# Mutations in a minibinder against ribosomal protein uL18

The target was bacterial large ribosomal subunit protein uL18.

Target sequence: MVSKVSVTRRAGRVRRKLKAVATERPRLSVYRSSKHIYAQVIDDVKGHTLAAASSLDKDLREKLKTGADVDAAGVVGKLIAERAKKAGIDKVVFDRGPYIYHGRVKALADAAREGGLEF

Starting binder sequence: GDDEIIAEVRRRLRELRAELGDILRTSRSVAELQRRKEALEDKVEEAFKLYTSLPEERQAEIIREAVGLRRLMLAGFHRRGKELEALEAQ

Folding the sequences together gives this model.
């Protein structure tokens, strides 16, 4: 009886500890305007931006027809994944913010996963 | 040169941050907030074109400020938009 209660409380502490560790992952954040999409990987604890990419990047502007569509979001998603990996980051928490998870936001996230980011 | 571009981007980011604060404080409707948000986003685009013209090493010097503005815009427009929506529903 006592050992059963003790095991239950220990399991709760372990779960809370694992959740705290998981929330220390950098956050992949998205800003979507009518004309462009921006992505950044942020360490909220230290206040550092570890990587950023957008449809305005010089390399992408020459290749993209527009910054406003699903294809642009996918290209930005691959680029942020490349830059994050160069910075030593492979695991993030995806923060869709106030946006619904579809369209450009989903395309960016899918491409980031294809590029090697885990979330 | 690049130092002058960096100084100009920083100046624009400061001005845009101030304008953001004014928009969030003084907009009186969802429609007005949305219109002013879109106008601000156009100015942010122009500042970012200038920022992205720098070599990547120089971009790194101001990336925190540039990303910081976008984070403030995201949180601010979302929060203020919700407040105005609630007021208009009354």
């Amino acid at each position: 009886m006592v050992s059963k209660v003790s095991v239950t409380r220990r399991a709760g502490r372990v779960r809370r500890k694992l959740k705290a560790v998981a929330t220390e992952r950098p956050r992949l954040s998205v800003y979507r305007s009518s004309k462009h999409i921006y992505a950044q990987v942020i360490d909220d604890v230290k206040g550092h931006t570890l990587a950023a990419a957008s449809s305005l990047d010089k390399d992408l502007r020459e290749k993209l027809k527009t910054g406003a569509d699903v294809d642009a979001a996918g290209v930005v998603g691959k680029l942020i994944a490349e830059r994050a990996k160069k910075a030593g980051i492979d695991k993030v928490v995806f923060d869709r913010g106030p946006y619904i998870y579809h369209g450009r936001v989903k395309a960016l996230a899918d491409a980031a996963r294809e590029g090697g980011l885990e979330f | 040169g690049d130092d002058e571009i960096i100084a100009e981007v920083r100046r624009r980011l400061r001005e845009l941050r101030a304008e953001l604060g004014d928009i969030l404080r003084t907009s009186r409707s969802v429609a007005e907030l949305q219109r002013r948000k879109e106008a601000l986003e156009d100015k942010v685009e122009e500042a970012f074109k200038l920022y992205t013209s720098l070599p990547e090493e120089r971009q790194a010097e101001i990336i925190r400020e540039a990303v910081g503005l976008r984070r403030l815009m995201l949180a601010g427009f979302h929060r203020r938009g919700k407040e105005l929506e609630a007021l208009e529903a009354q």

All structures and binding outcomes here were computed predictions, not laboratory measurements.

## L74R

Leu74, on binder helix 3, lay against the target's Tyr31, Pro98 and Tyr99. With arginine there, the variant scored far below its parent, the starting design. The binder adopted a different pose, in which Arg74 found no lasting partner. This largely nonpolar patch probably accommodated a charge poorly.

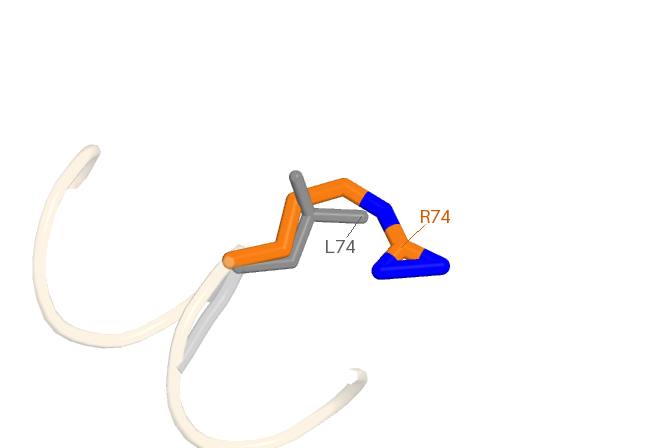
L74R, with the parent overlaid on the new pose: old side chain gray, new orange, and target residues (none close enough here) blue. The close-ups each come from a single predicted structure, whose polar contacts are dashed; some don't hold up in repeat predictions, and the text doesn't count them.

## E41F

On binder helix 2, Glu41 hydrogen-bonded to target Tyr31 and touched Ser33. Phenylalanine ranked much lower. The variant could not be placed reliably on the target, perhaps because a bulky ring cannot replace that polar contact.

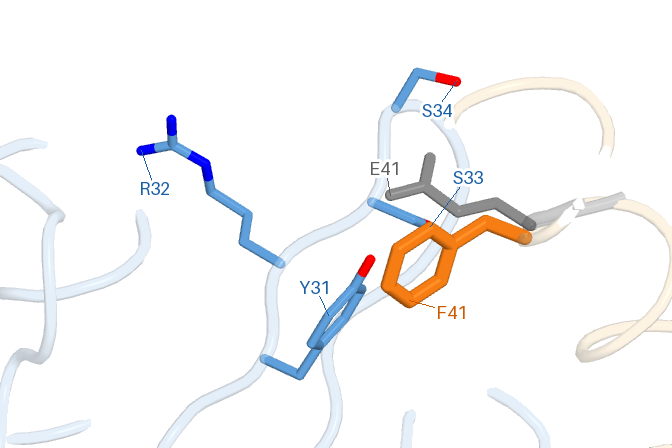
E41F, overlaid on the parent's pose, near target Tyr31 and Ser33.

## K49R, E56K and R70Y

The binder's Lys49 touched target Leu56, and its Glu56 formed a salt bridge with Arg83. Its Arg70 lay against target Tyr31 and Tyr38 and hydrogen-bonded to Gln40. Mutating all three gave a far poorer predicted binder.

Tyr70 kept the tyrosine contacts but not the hydrogen bond, while Arg49 and Lys56 put positive charges near target Arg61 and Arg83. Binder Arg71 also lost its salt bridge to target Asp44. Repulsion and lost polar contacts may both have contributed.

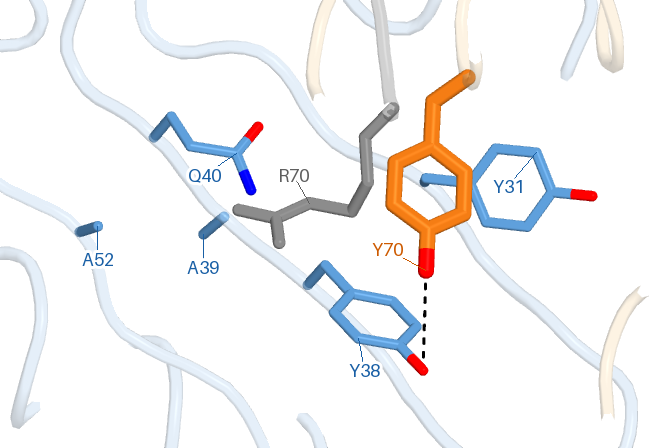
R70Y beside target Tyr31, Tyr38 and Gln40.

## R64D

Arg64, on binder helix 3, donated a hydrogen bond to the backbone of target Gly47. The aspartate variant scored far above the parent and replaced it.

Asp64 hydrogen-bonded to target His48 and to both the side chain and backbone of Thr49. A short acceptor apparently suited this strand better than a long donor. The gain came even though binder Glu56 lost its salt bridge to target Arg83.

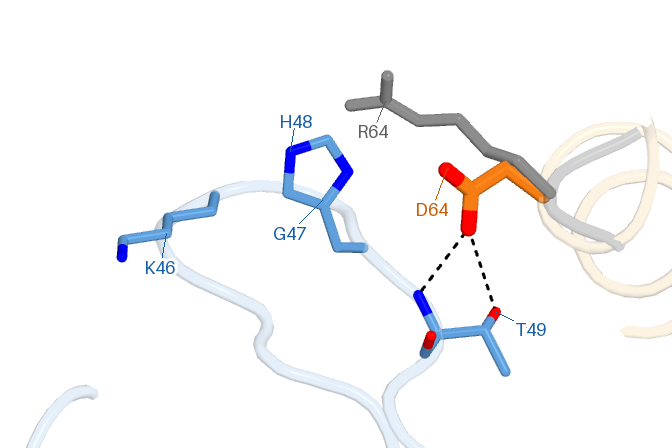
R64D beside target Gly47, His48 and Thr49.

## E45V, T52Q and R70Y

On binder helix 2, Glu45 hydrogen-bonded to target His36 and touched Leu56, while binder Thr52 rested on Asp57. Binder Arg70 still met Tyr31, Tyr38 and Gln40. This variant ranked far lower and had no dependable placement, leaving no contacts to explain why. Tyr70 had now appeared in two large losses, though never alone.

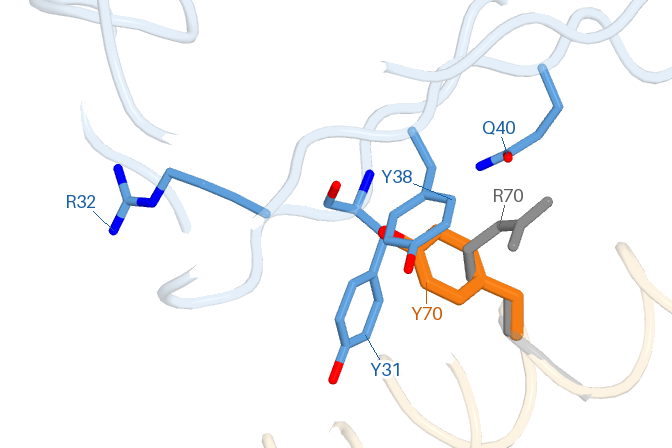
R70Y, overlaid on the parent's pose, near target Tyr31, Tyr38 and Gln40.

## L74K

Binder Leu74 still covered target Tyr31, Pro98 and Tyr99. Lysine made a much poorer predicted binder, whose position on the target was uncertain. Together with L74R, this suggested that a long chain ending in a positive charge could not stand in for leucine's branched hydrocarbon.

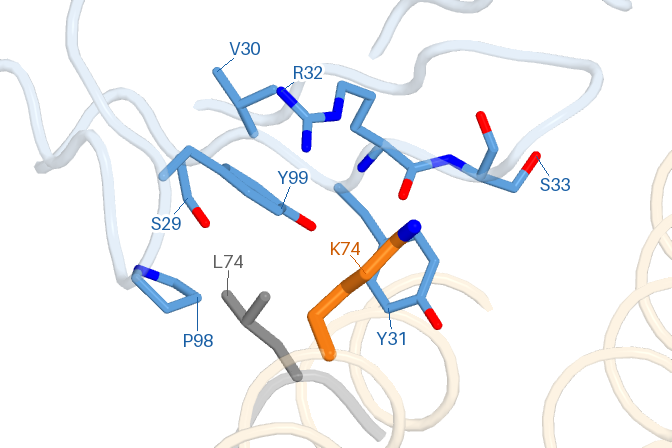
L74K, overlaid on the parent's pose, near target Tyr31, Pro98 and Tyr99.

## T52V

Binder Thr52 rested against target Asp57. Valine scored about level with the parent and was not kept. Similar in shape but without a hydroxyl, it touched target Leu56 instead, suggesting that the hydroxyl added little.

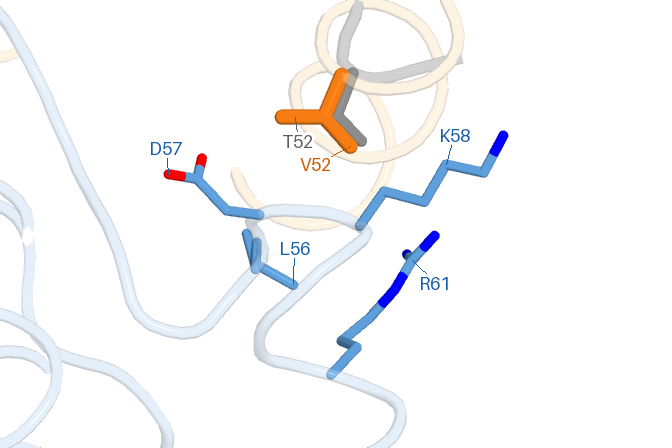
T52V near target Leu56 and Asp57.

## E56Y

Glu56, on binder helix 3, only grazed target Arg83 in this parent. The tyrosine variant ranked lower.

Tyr56 lay against Arg83 and hydrogen-bonded to the backbone of target Ala52. Elsewhere, binder Glu41 lost its packing against Tyr31 and Ser33, and binder Arg70 switched its hydrogen bond from Gln40 to Tyr38. Making room for the ring may have disturbed the wider fit.

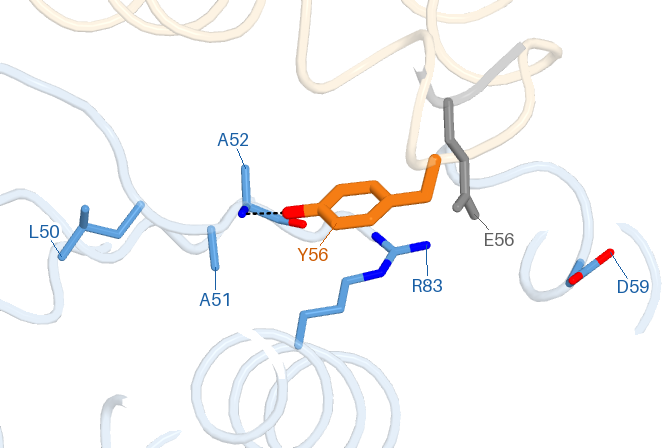
E56Y near target Ala52 and Arg83.

## D64N, V67T and R70I

These positions ran along binder helix 3. Asp64 hydrogen-bonded to target His48 and Thr49, Val67 touched target Gln40 and Thr49, and Arg70 met target Tyr31, Tyr38 and Gln40. The combination ranked far higher and became the parent.

Asn64 kept only the bond to the Thr49 backbone. Thr67 preserved valine's packing while hydrogen-bonding to Thr49 and, through its own backbone, to Gln40. Ile70 lay against both tyrosines. Binder Arg71 gave up its salt bridge to target Asp44, but left the like charge of Arg27 and engaged Gln40. Polar groups along the strands and hydrocarbon against the rings plausibly helped, although no single mutation could be credited.

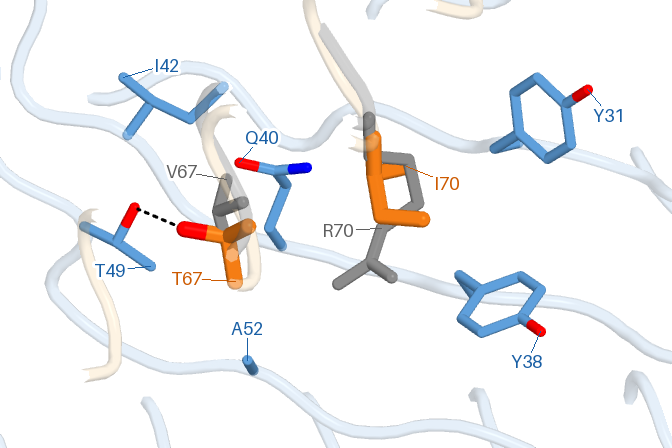
V67T and R70I near target Tyr31, Tyr38, Gln40 and Thr49.

## E41T, I70H and F77M

All three binder residues met target Tyr31: Glu41 hydrogen-bonded to it, Ile70 pressed against it and Phe77 brushed it. The variant scored below the parent.

Thr41 kept the hydrogen bond without the packing, His70 stayed against both tyrosines, and Met77 had no consistent contact. Binder Leu74 and His78 also lost touch with target Tyr99 and Pro98, respectively. Looser packing in this region was a likely cause.

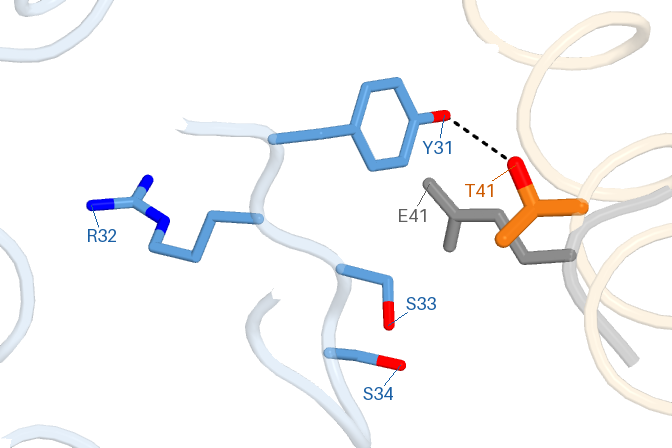
E41T near target Tyr31 and Ser33.

## K49V

Lys49, on binder helix 2, leaned on target Leu56. Valine left the ranking essentially unchanged, and the parent stayed. Val49 touched target Arg61 instead, apparently an even trade.

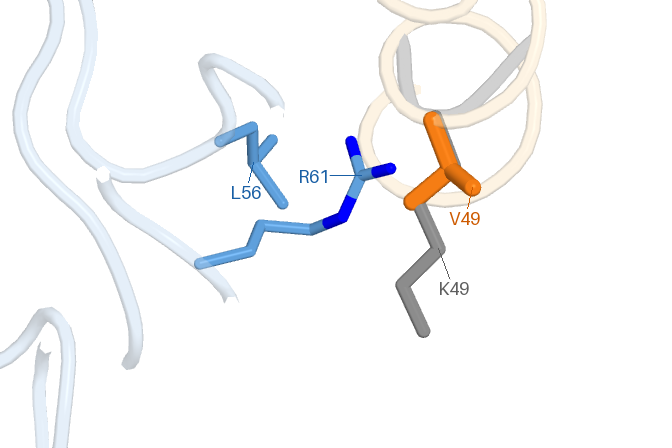
K49V beside target Leu56 and Arg61.

## I63S, N64S and I70S

On binder helix 3, Ile63 touched target Thr49 and Ala52, Asn64 bonded to the Thr49 backbone, and Ile70 covered target Tyr31 and Tyr38. Three serines made a far poorer predicted binder.

Ser63 and Ser64 made no lasting contacts. Ser70 kept Tyr31 and hydrogen-bonded to target Gln40 but lost Tyr38, and binder Arg71 lost a hydrogen bond to Thr49. Serine was probably too small to fill this stretch of the interface.

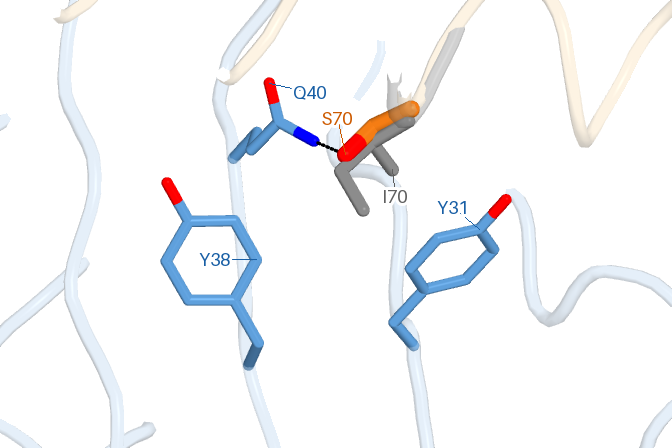
I70S, with the parent overlaid on the new pose, near target Tyr31, Tyr38 and Gln40.

## E45D

Binder Glu45 hydrogen-bonded to target His36 and lay against it and Leu56. Aspartate ranked about the same and was not carried forward. The shorter acid kept the packing and bonded to target Ser33 and Tyr38 instead, which seemingly compensated.

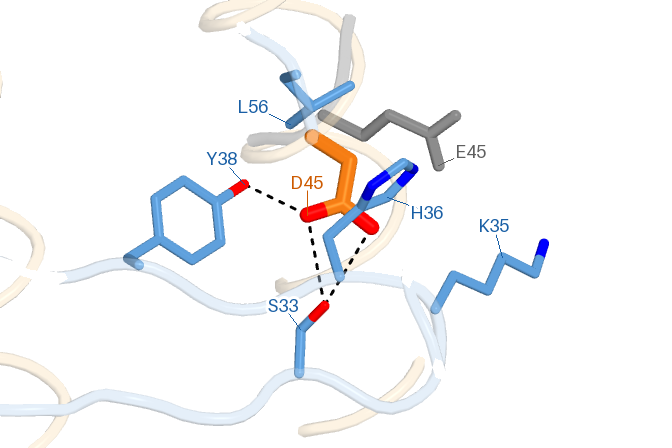
E45D among target Ser33, His36, Tyr38 and Leu56.

## I63R, I70L and H78R

Binder Ile63 touched target Thr49 and Ala52, Ile70 met the two target tyrosines, and His78 rested on target Pro98. The variant scored on a par with the parent, which was retained.

Each replacement preserved those contacts, and Arg63 added a hydrogen bond to the Thr49 backbone. Arginine's hydrocarbon stem could presumably supply the packing at these positions.

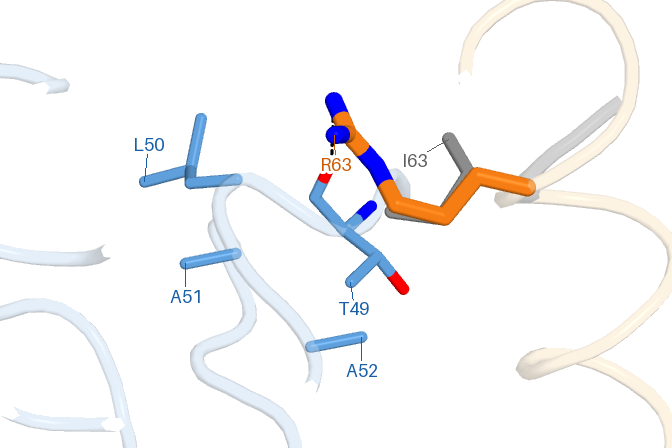
I63R near target Thr49 and Ala52.

## K49R

Binder Lys49, lying against target Leu56, was next changed to arginine alone. Predicted binding was about equal, so lysine stayed. Arg49 kept the Leu56 contact despite the nearby positive charge of target Arg61. The earlier large loss involving K49R therefore more likely came from E56K or R70Y, although the parent differed.

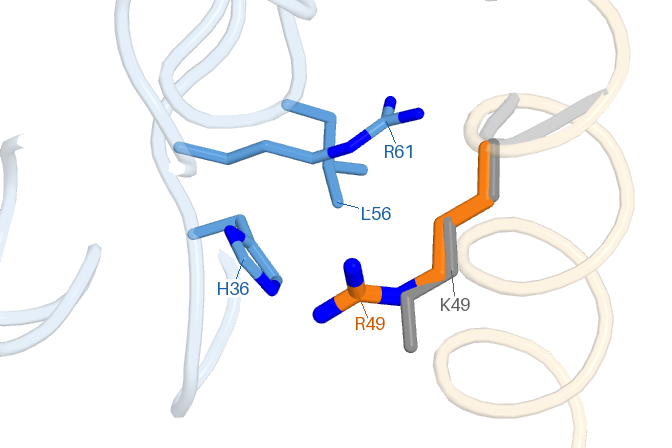
K49R near target His36, Leu56 and Arg61.

## D42L, K49I and I63V

Asp42, on binder helix 2, formed a salt bridge with target Lys35. Binder Lys49 touched Leu56, and binder Ile63 touched Thr49 and Ala52. This variant ranked alongside the parent and was not adopted.

Leu42 only skimmed Lys35, Ile49 reached target Leu56 and Arg61, and Val63 kept just Thr49. Either the salt bridge mattered little or the other mutations offset its loss.

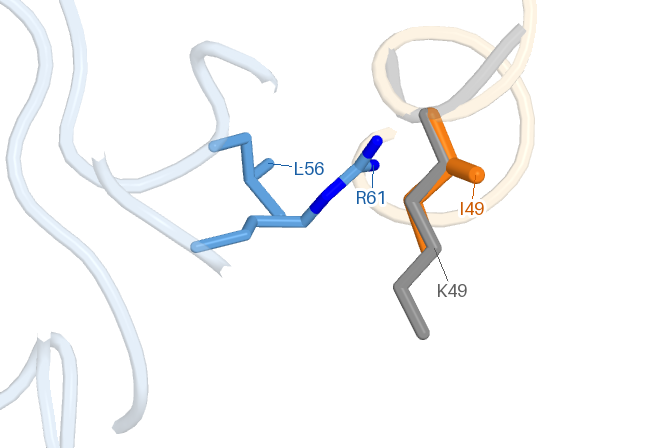
K49I beside target Leu56 and Arg61.

## The resulting design: R64N, V67T and R70I

The best design was the variant made by D64N, V67T and R70I after R64D. It ranked far higher than the start, with a confidently predicted interface.

Final binder sequence: GDDEIIAEVRRRLRELRAELGDILRTSRSVAELQRRKEALEDKVEEAFKLYTSLPEERQAEIINEATGLIRLMLAGFHRRGKELEALEAQ

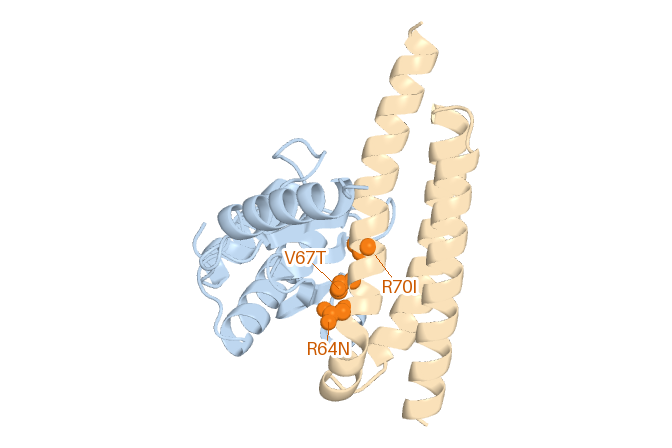
The final complex, with the target pale blue, the binder pale orange and the side chains changed by R64N, V67T and R70I as orange spheres.

## What the predictions favored

Binder helices 2 and 3 carried the interface. The predictions favored leucine at binder position 74, against target Tyr31, Pro98 and Tyr99, and glutamate at 41, hydrogen-bonding to Tyr31. At 70, the highest-ranking variants placed isoleucine or leucine against target Tyr31 and Tyr38, though this position was never mutated alone.

Near target Thr49 and Gln40, they favored short hydrogen-bonding side chains: aspartate or asparagine at binder position 64 and, as part of a combination, threonine at 67. Binder position 63 tolerated side chains large enough to reach Thr49, while 42, 45, 49 and 52 allowed some variation.

The clearest things to avoid were a positive charge at binder position 74, phenylalanine at 41, arginine at 64 and, less severely, tyrosine at 56. Tyrosine at 70 and serines across 63, 64 and 70 were also disfavored, on the weaker evidence of combined mutations.